Reshaping a minibinder against a phosphoserine phosphatase

The target, phosphoserine phosphatase from Oscillospiraceae: MIADLYDFDKTVFRGESGSEFWLFCLKRHPSIIRYLPKQLSGFFGCCVFHKISKKRCKELFYSYLPSIDAEREAELFWDKNAGRINEWFNPKGNDVPTIVCSASPVFQIKPICDRLGVNLLIATQMDHRTGLISGENCKGEEKVKRIGQEASGYEMRDVYTDNLVSDRPILELAKRKKYHVENGSLSEI

The starting binder, 64 residues with three helices: SKALRVLIGLIYIVADIFAHLFSQDDPPNKEIIKKLFNKIKSFFHENGVDEEYEKIYNFFKKHF

The two are predicted to dock like this:
């Protein structure tokens, strides 16, 4: 079986959905500002003092999720932001299945992937009630591992990404074409 | 108010930091992290709250 493979943030979507989702939720629920110290502790612990993992840093960033209905907020986020999906991304019109593989949490991007007709979403498995990650952040080599587990019957035809360094492992899966996305524009590499 | 404007500015700086972190490989690029760290420090300085920055930094330094 043949499929086309896409990263999501800055590739399919013209933005970084994790930070934008937080800002969206904060505007609607200002009280989640009380989680800012936890979010800052993630940054300092991970990136300044090198004492906690990047996975844990991400969990601390999402520690606000218990105070909101995250699945409902994700639907509303995409109601507002669906216009920032690149026009060339058209799973329903594609001649092969569309696979999205992303470090973004499943709960956060599944609503838009479902609306667009994405055939398989492989993404970070985060509990929408707690922000805790099951397994690993779905990035870099972990993407290849997850594709081998969840898309084992597929060969990747074309691969699309904005980040040629982080996504080098999935770019090497491409059997036909590799596309670099910059500001919504495609270029073959 | 000044306090509200400072808080709003900090919120957008934090969003920018995490947008960069979520885009980076593991480990993050050191030059990018340094720029982000200095951005926080400069923001506090420009708003006359250097003491609050030092309290925050030292708190995290002590606990990590």
């Amino acid at each position: 079986m043949i499929a086309d493979l896409y990263d999501f943030d800055k590739t399919v979507f013209r933005g970084e959905s994790g930070s934008e989702f937080w800002l969206f939720c904060l505007k609607r629920h200002p009280s989640i500002i009380r989680y800012l110290p936890k979010q800052l502790s993630g940054f300092f612990g991970c990136c300044v003092f090198h004492k906690i993992s990047k996975k844990r840093c991400k969990e601390l960033f999402y520690s606000y999720l218990p105070s909101i209905d995250a699945e409902r907020e994700a639907e509303l986020f995409w109601d507002k932001n669906a216009g920032r999906i690149n026009e060339w991304f058209n799973p329903k019109g594609n001649d092969v299945p569309t696979i999205v593989c992303s470090a973004s949490p499943v709960f956060q991007i599944k609503p838009i992937c479902d609306r667009l007709g994405v055939n398989l979403l492989i993404a970070t498995q985060m509990d929408h009630r707690t922000g805790l990650i099951s397994g690993e952040n779905c990035k870099g080599e972990e993407k290849v591992k997850r594709i081998g587990q969840e898309a084992s019957g597929y060969e990747m035809r074309d691969v699309y990404t904005d980040n040629l360094v982080s996504d080098r492992p999935i770019l090497e899966l491409a059997k036909r074409k590799k596309y670099h996305v910059e500001n919504g524009s495609l270029s073959e590499i | 108010s000044k306090a509200l404007r400072v808080l709003i500015g900090l919120i957008y700086i934090v969003a920018d930091i995490f947008a960069h972190l979520f885009s980076q490989d593991d480990p993050p690029n050191k030059e990018i992290i340094k720029k982000l760290f200095n951005k926080i420090k400069s923001f506090f300085h420009e708003n006359g709250v250097d003491e609050e920055y030092e309290k925050i930094y030292n708190f995290f330094k002590k606990h990590f």

The site on the target is a largely greasy helical surface that includes W22, L23, L40, F43, F44 and F61. Polar residues such as K10, E16, K54 and N163 accompany it. All structures and binding effects here, however believable, are computed rather than measured. Each variant makes one or more swaps in the best binder so far, called the incumbent, and is compared with it.

1. What does Y57W do in binder helix 3? Computed binding goes down. The tyrosine rests against target F49, whereas the larger tryptophan meets F44 instead, and binder I40 loses target F43. The extra bulk seems to rearrange the packing without improving it. The starting design remains the incumbent.

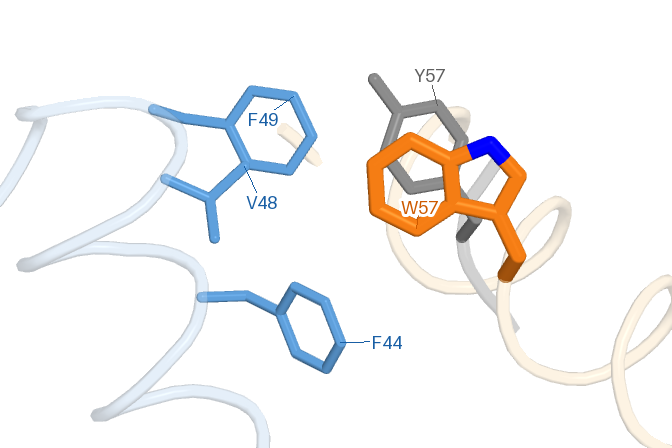
Y57W beside target F44, V48 and F49, with the old side chain gray, the new one orange and target residues blue. In every panel, a dashed line is a polar contact in that particular model; the text goes by what most predictions agree on, which may be fewer bonds.

2. How does L10F/F64L fare? Predicted binding is essentially unchanged, so the incumbent stays. In helix 1, F10 reaches target L36 and L40, where leucine only grazed L36. At the binder's tail, L64 gives up the ring's packing against target S41, G45, F49 and K51 for contact with F44 and a backbone hydrogen bond to K51. A gain and a loss may cancel.

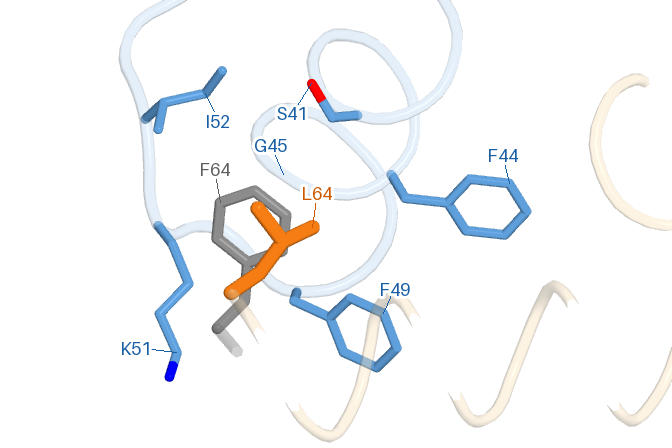
F64L with target S41, F44, G45, F49 and K51.

3. What follows from S23D/P28S, at the end of helix 1 and in the next loop? The calculation disfavors the pair. D23 forms a salt bridge with target K10, but binder L21, Q24 and D26 all let go of target K54. Replacing the rigid proline may loosen the loop, though either swap could be responsible.

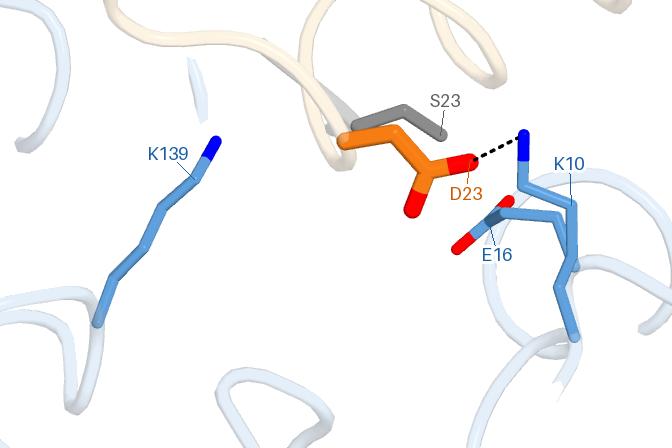
S23D near target K10, E16 and K139.

4. What about F22Y/F60Y, adding a hydroxyl in helices 1 and 3? Predicted binding is reduced. Y60 keeps its packing and hydrogen-bonds to the backbone of target P37. Y22 bonds to the backbone of target C57 and K58, but loses the phenylalanine's contacts with E16, F61, Y62 and K139. The new bonds may not repay the lost packing and the cost of taking hydroxyls out of water.

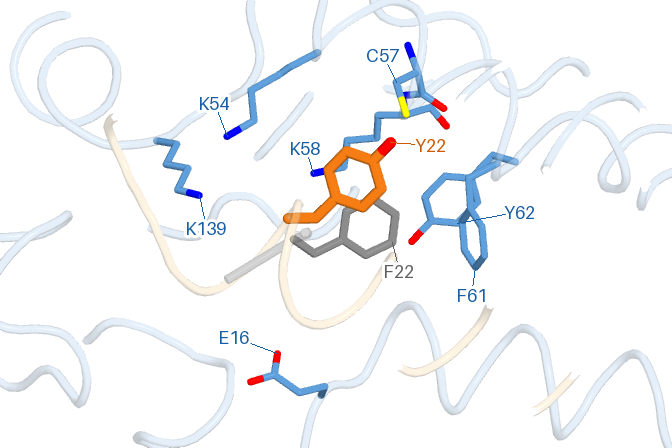
F22Y among target E16, C57, K58, F61 and Y62.

5. How does helix 1 respond to I11V/A15P? Computed binding falls sharply. I11 touches target W22, L26 and I33, while the shorter valine retains only L26. P15 keeps target W22 but loses L23. Proline also lacks the backbone NH that a helix uses for hydrogen bonding, so distortion may compound the thinner packing.

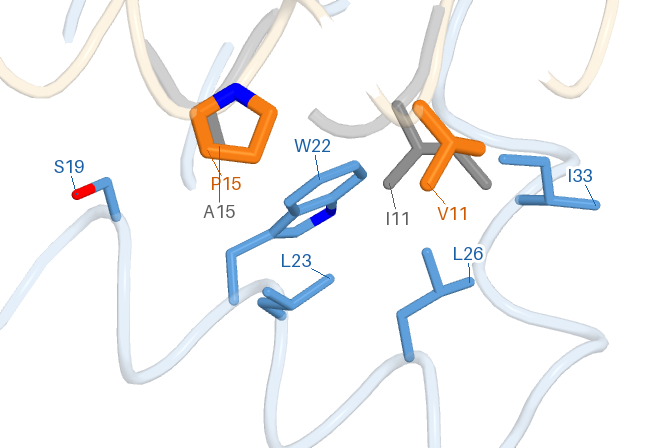
I11V/A15P facing target W22, L23, L26 and I33.

6. What comes of I13V/A19S, also in helix 1? Predicted binding is improved, and this variant becomes the incumbent. Position 13 has no lasting target contact either way, and serine sits against target E16 as alanine did. Binder L36 gains target F43 and Y57 gains F44, while F22 loses Y62 and I40 loses F43. A hydroxyl may suit the acidic neighbor, but the contacts do not clearly explain the gain or assign it to one swap.

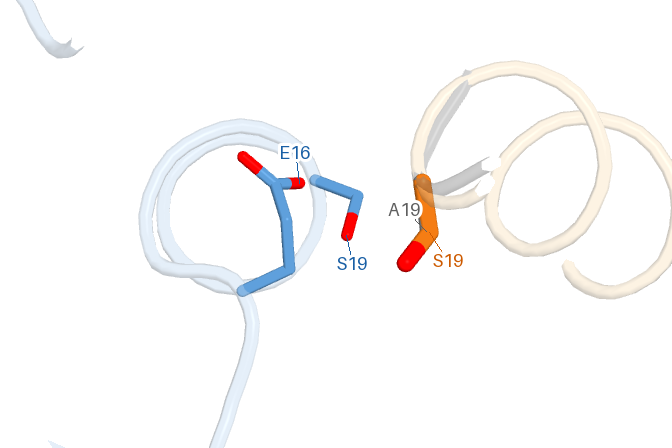
A19S next to target E16 and S19.

7. What happens with I17M/F22M, two methionines in helix 1? The calculation strongly disfavors them. M17 still meets target F43, but M22 keeps only K58 of the ring's partners, dropping E16 and F61. Binder F18 also loses target Q39 and C57. A flexible chain probably replaces the broad ring poorly, although M17 may share the blame.

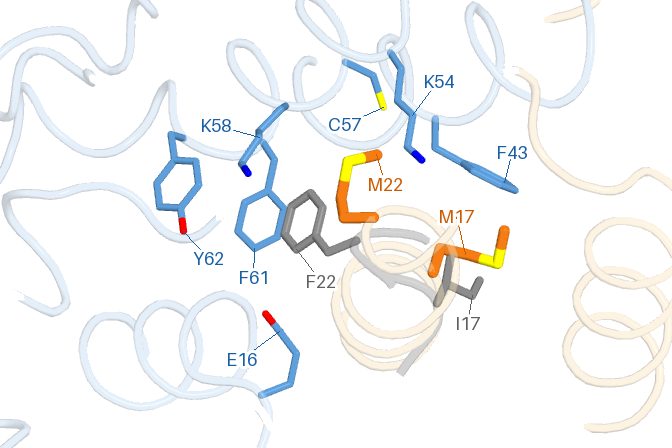
F22M and I17M with target E16, F43, K58 and F61.

8. How does Y12F/F18W compare, with aromatics exchanged in helix 1? Predicted binding is greatly reduced. Without its hydroxyl, residue 12 no longer holds target L23. W18 keeps target C57 and F61 but loses Q39 and F43, suggesting that the larger ring cannot settle where phenylalanine does. The two effects cannot be separated here.

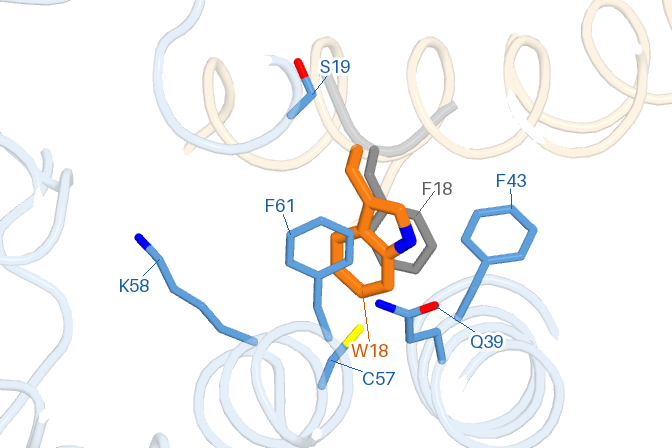
F18W among target Q39, F43, C57 and F61.

9. What does A15L do by itself? Computed binding drops steeply. Leucine keeps alanine's contacts with target W22 and L23 and adds target S19. However, binder Y12 loses L23, binder S19 loses E16, and the backbone of Q24 switches from target K54 to K139. The likely cause is crowding that displaces helix 1.

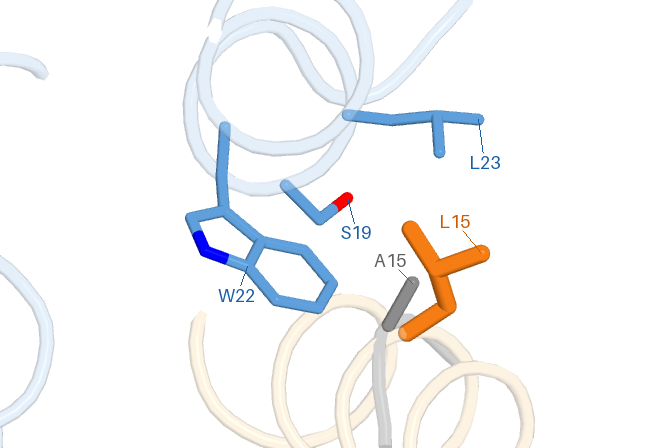
A15L against target S19, W22 and L23.

10. What is the effect of I40F in helix 2? The calculation favors it, making this the new incumbent. Isoleucine only brushes target L40, whereas phenylalanine packs against both L40 and F44. Binder I56 also replaces Y57 on target F44. The ring appears to fill spare room on a greasy surface, and this time a single swap accounts for the gain.

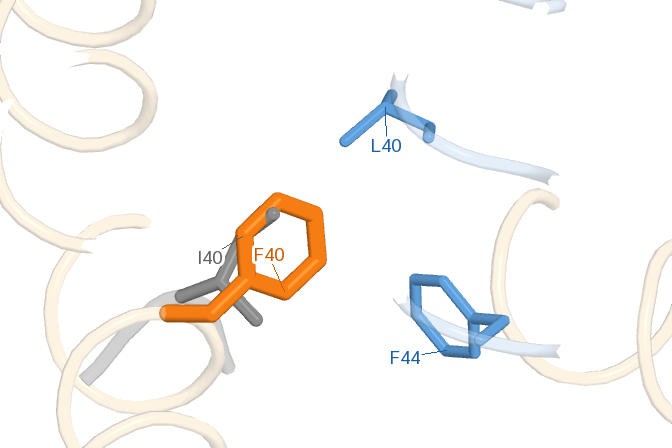
I40F with target L40 and F44.

11. Where does I33D/H63L, in helices 2 and 3, leave the design? Computed binding is about level, and the incumbent is retained. D33 keeps the isoleucine's contact with target C47 and adds H50, while binder L21, Q24 and D26 lose target K54. Position 63 makes no lasting contact with either side chain.

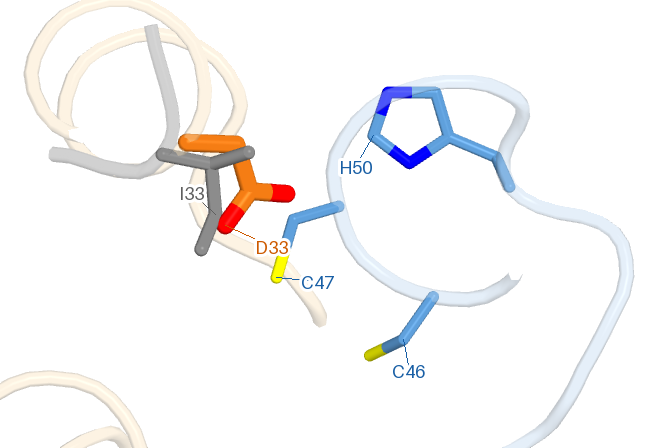
I33D near target C46, C47 and H50.

12. How does L36R play out in helix 2? Predicted binding is reduced. Leucine lies against target F43, but arginine finds no stable partner, and new contacts from binder L21 and D25 to target K54 do not compensate. A charged side chain seems a poor match for this aromatic neighbor.

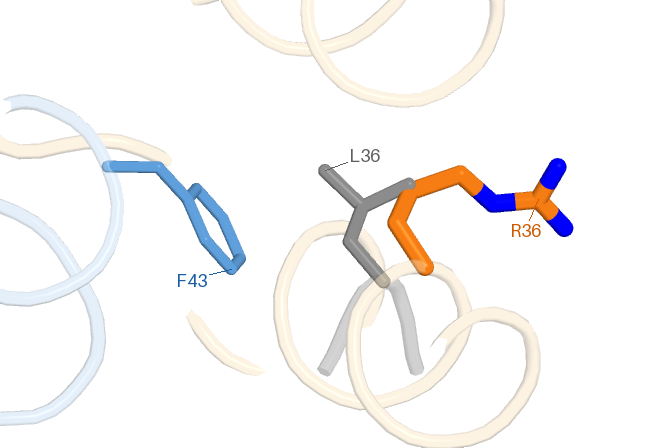
L36R beside target F43.

13. What does I33D do alone? The calculation again shows little change, so it is not kept. The aspartate touches target C47 and H50 and now forms a salt bridge with K54, but the backbones of binder L21 and Q24 lose their bonds to that lysine. One way of holding K54 may simply replace another. Comparison with variant 11 suggests H63L matters little.

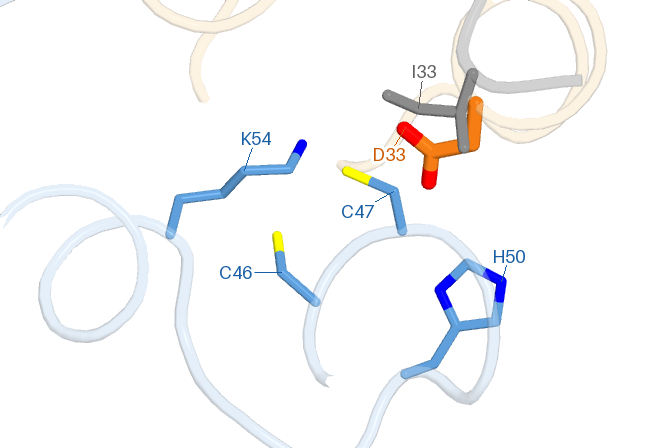
I33D with target C46, C47, H50 and K54.

14. What about A15I/P28L, in helix 1 and the following loop? Computed binding goes down. I15 touches target W22 and L23 as alanine does, and L28 packs against target K54, which proline only skims. Yet binder S19 loses target E16, as with A15L, and L21 loses its bond to K54. Crowding at position 15 is again plausible, though the loop swap may contribute.

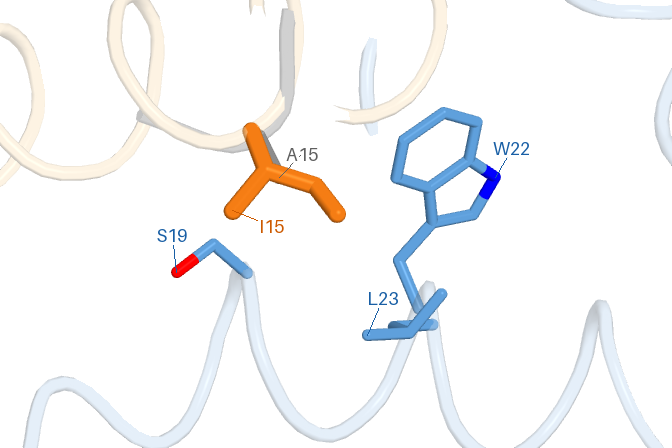
A15I facing target S19, W22 and L23.

15. What does V49L do in the loop between helices 2 and 3? Predicted binding is practically unchanged, and the incumbent stands. Neither side chain has a lasting target contact, so a conservative swap here probably goes unnoticed.

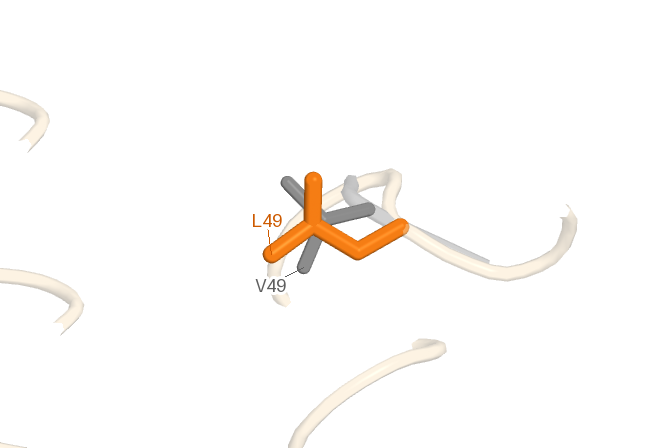
V49L, with no target residue near enough to draw.

16. How does F18L/I33W fare in helices 1 and 2? It is heavily disfavored by the calculation. Of the phenylalanine's four target partners, Q39, F43, C57 and F61, leucine retains only F61. W33 touches just C47, as isoleucine does. The missing ring is the likelier cause, though the bulky tryptophan is not tested alone.

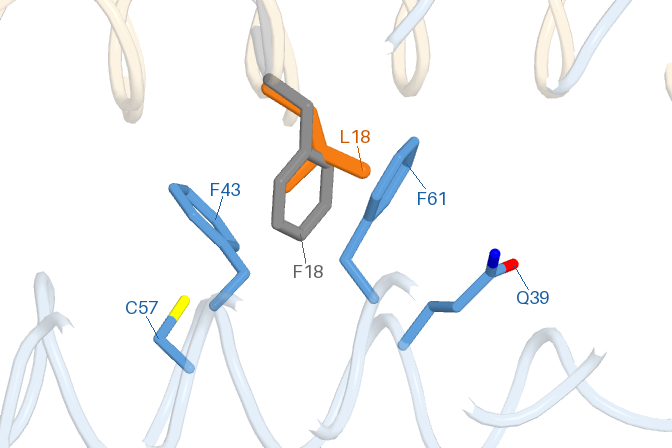
F18L among target Q39, F43, C57 and F61.

The best design is variant 10, which carries I13V/A19S/I40F and is predicted to bind far better than the start, with a confidently modelled interface.

Its sequence: SKALRVLIGLIYVVADIFSHLFSQDDPPNKEIIKKLFNKFKSFFHENGVDEEYEKIYNFFKKHF

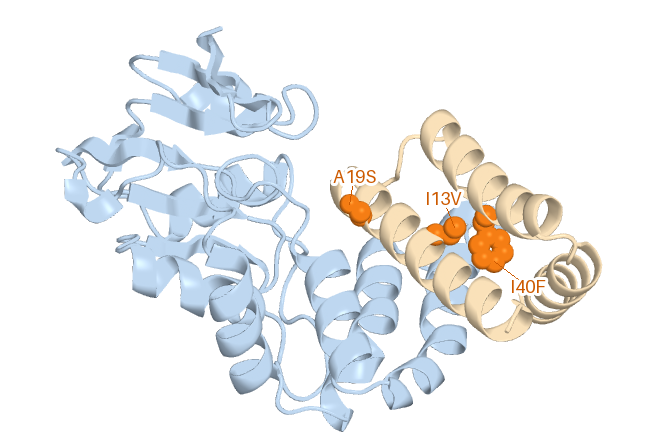
The final complex, with the target pale blue, the binder pale orange and side chains that differ from the start as orange spheres.

The predictions favor a binder that covers this target with closely fitted nonpolar side chains. In helix 1, binder I11, V14 and A15 lie against target W22, and position 15 does best kept small. Binder F18 spans target Q39 to F61, and F22 meets E16, K58 and F61. Every variant replacing either phenylalanine fares worse, though each also carries a second swap.

In helix 2, the calculation favors an aromatic ring at binder position 40, against target L40 and F44, and leucine over arginine at 36, against F43. Binder F37, F60 and F64 extend this packing, and tyrosine is preferred to tryptophan at 57, beside target F49. The polar side is held by binder S19 at target E16, S23 at K10 and N163, and the following loop at K54 and S166. Binder positions 49 and 63 appear tolerant, and 33 accepts aspartate.

The predictions argue against bulk or proline at position 15, a charged residue at 36, and hydrogen bonds or salt bridges that come at the expense of existing contacts.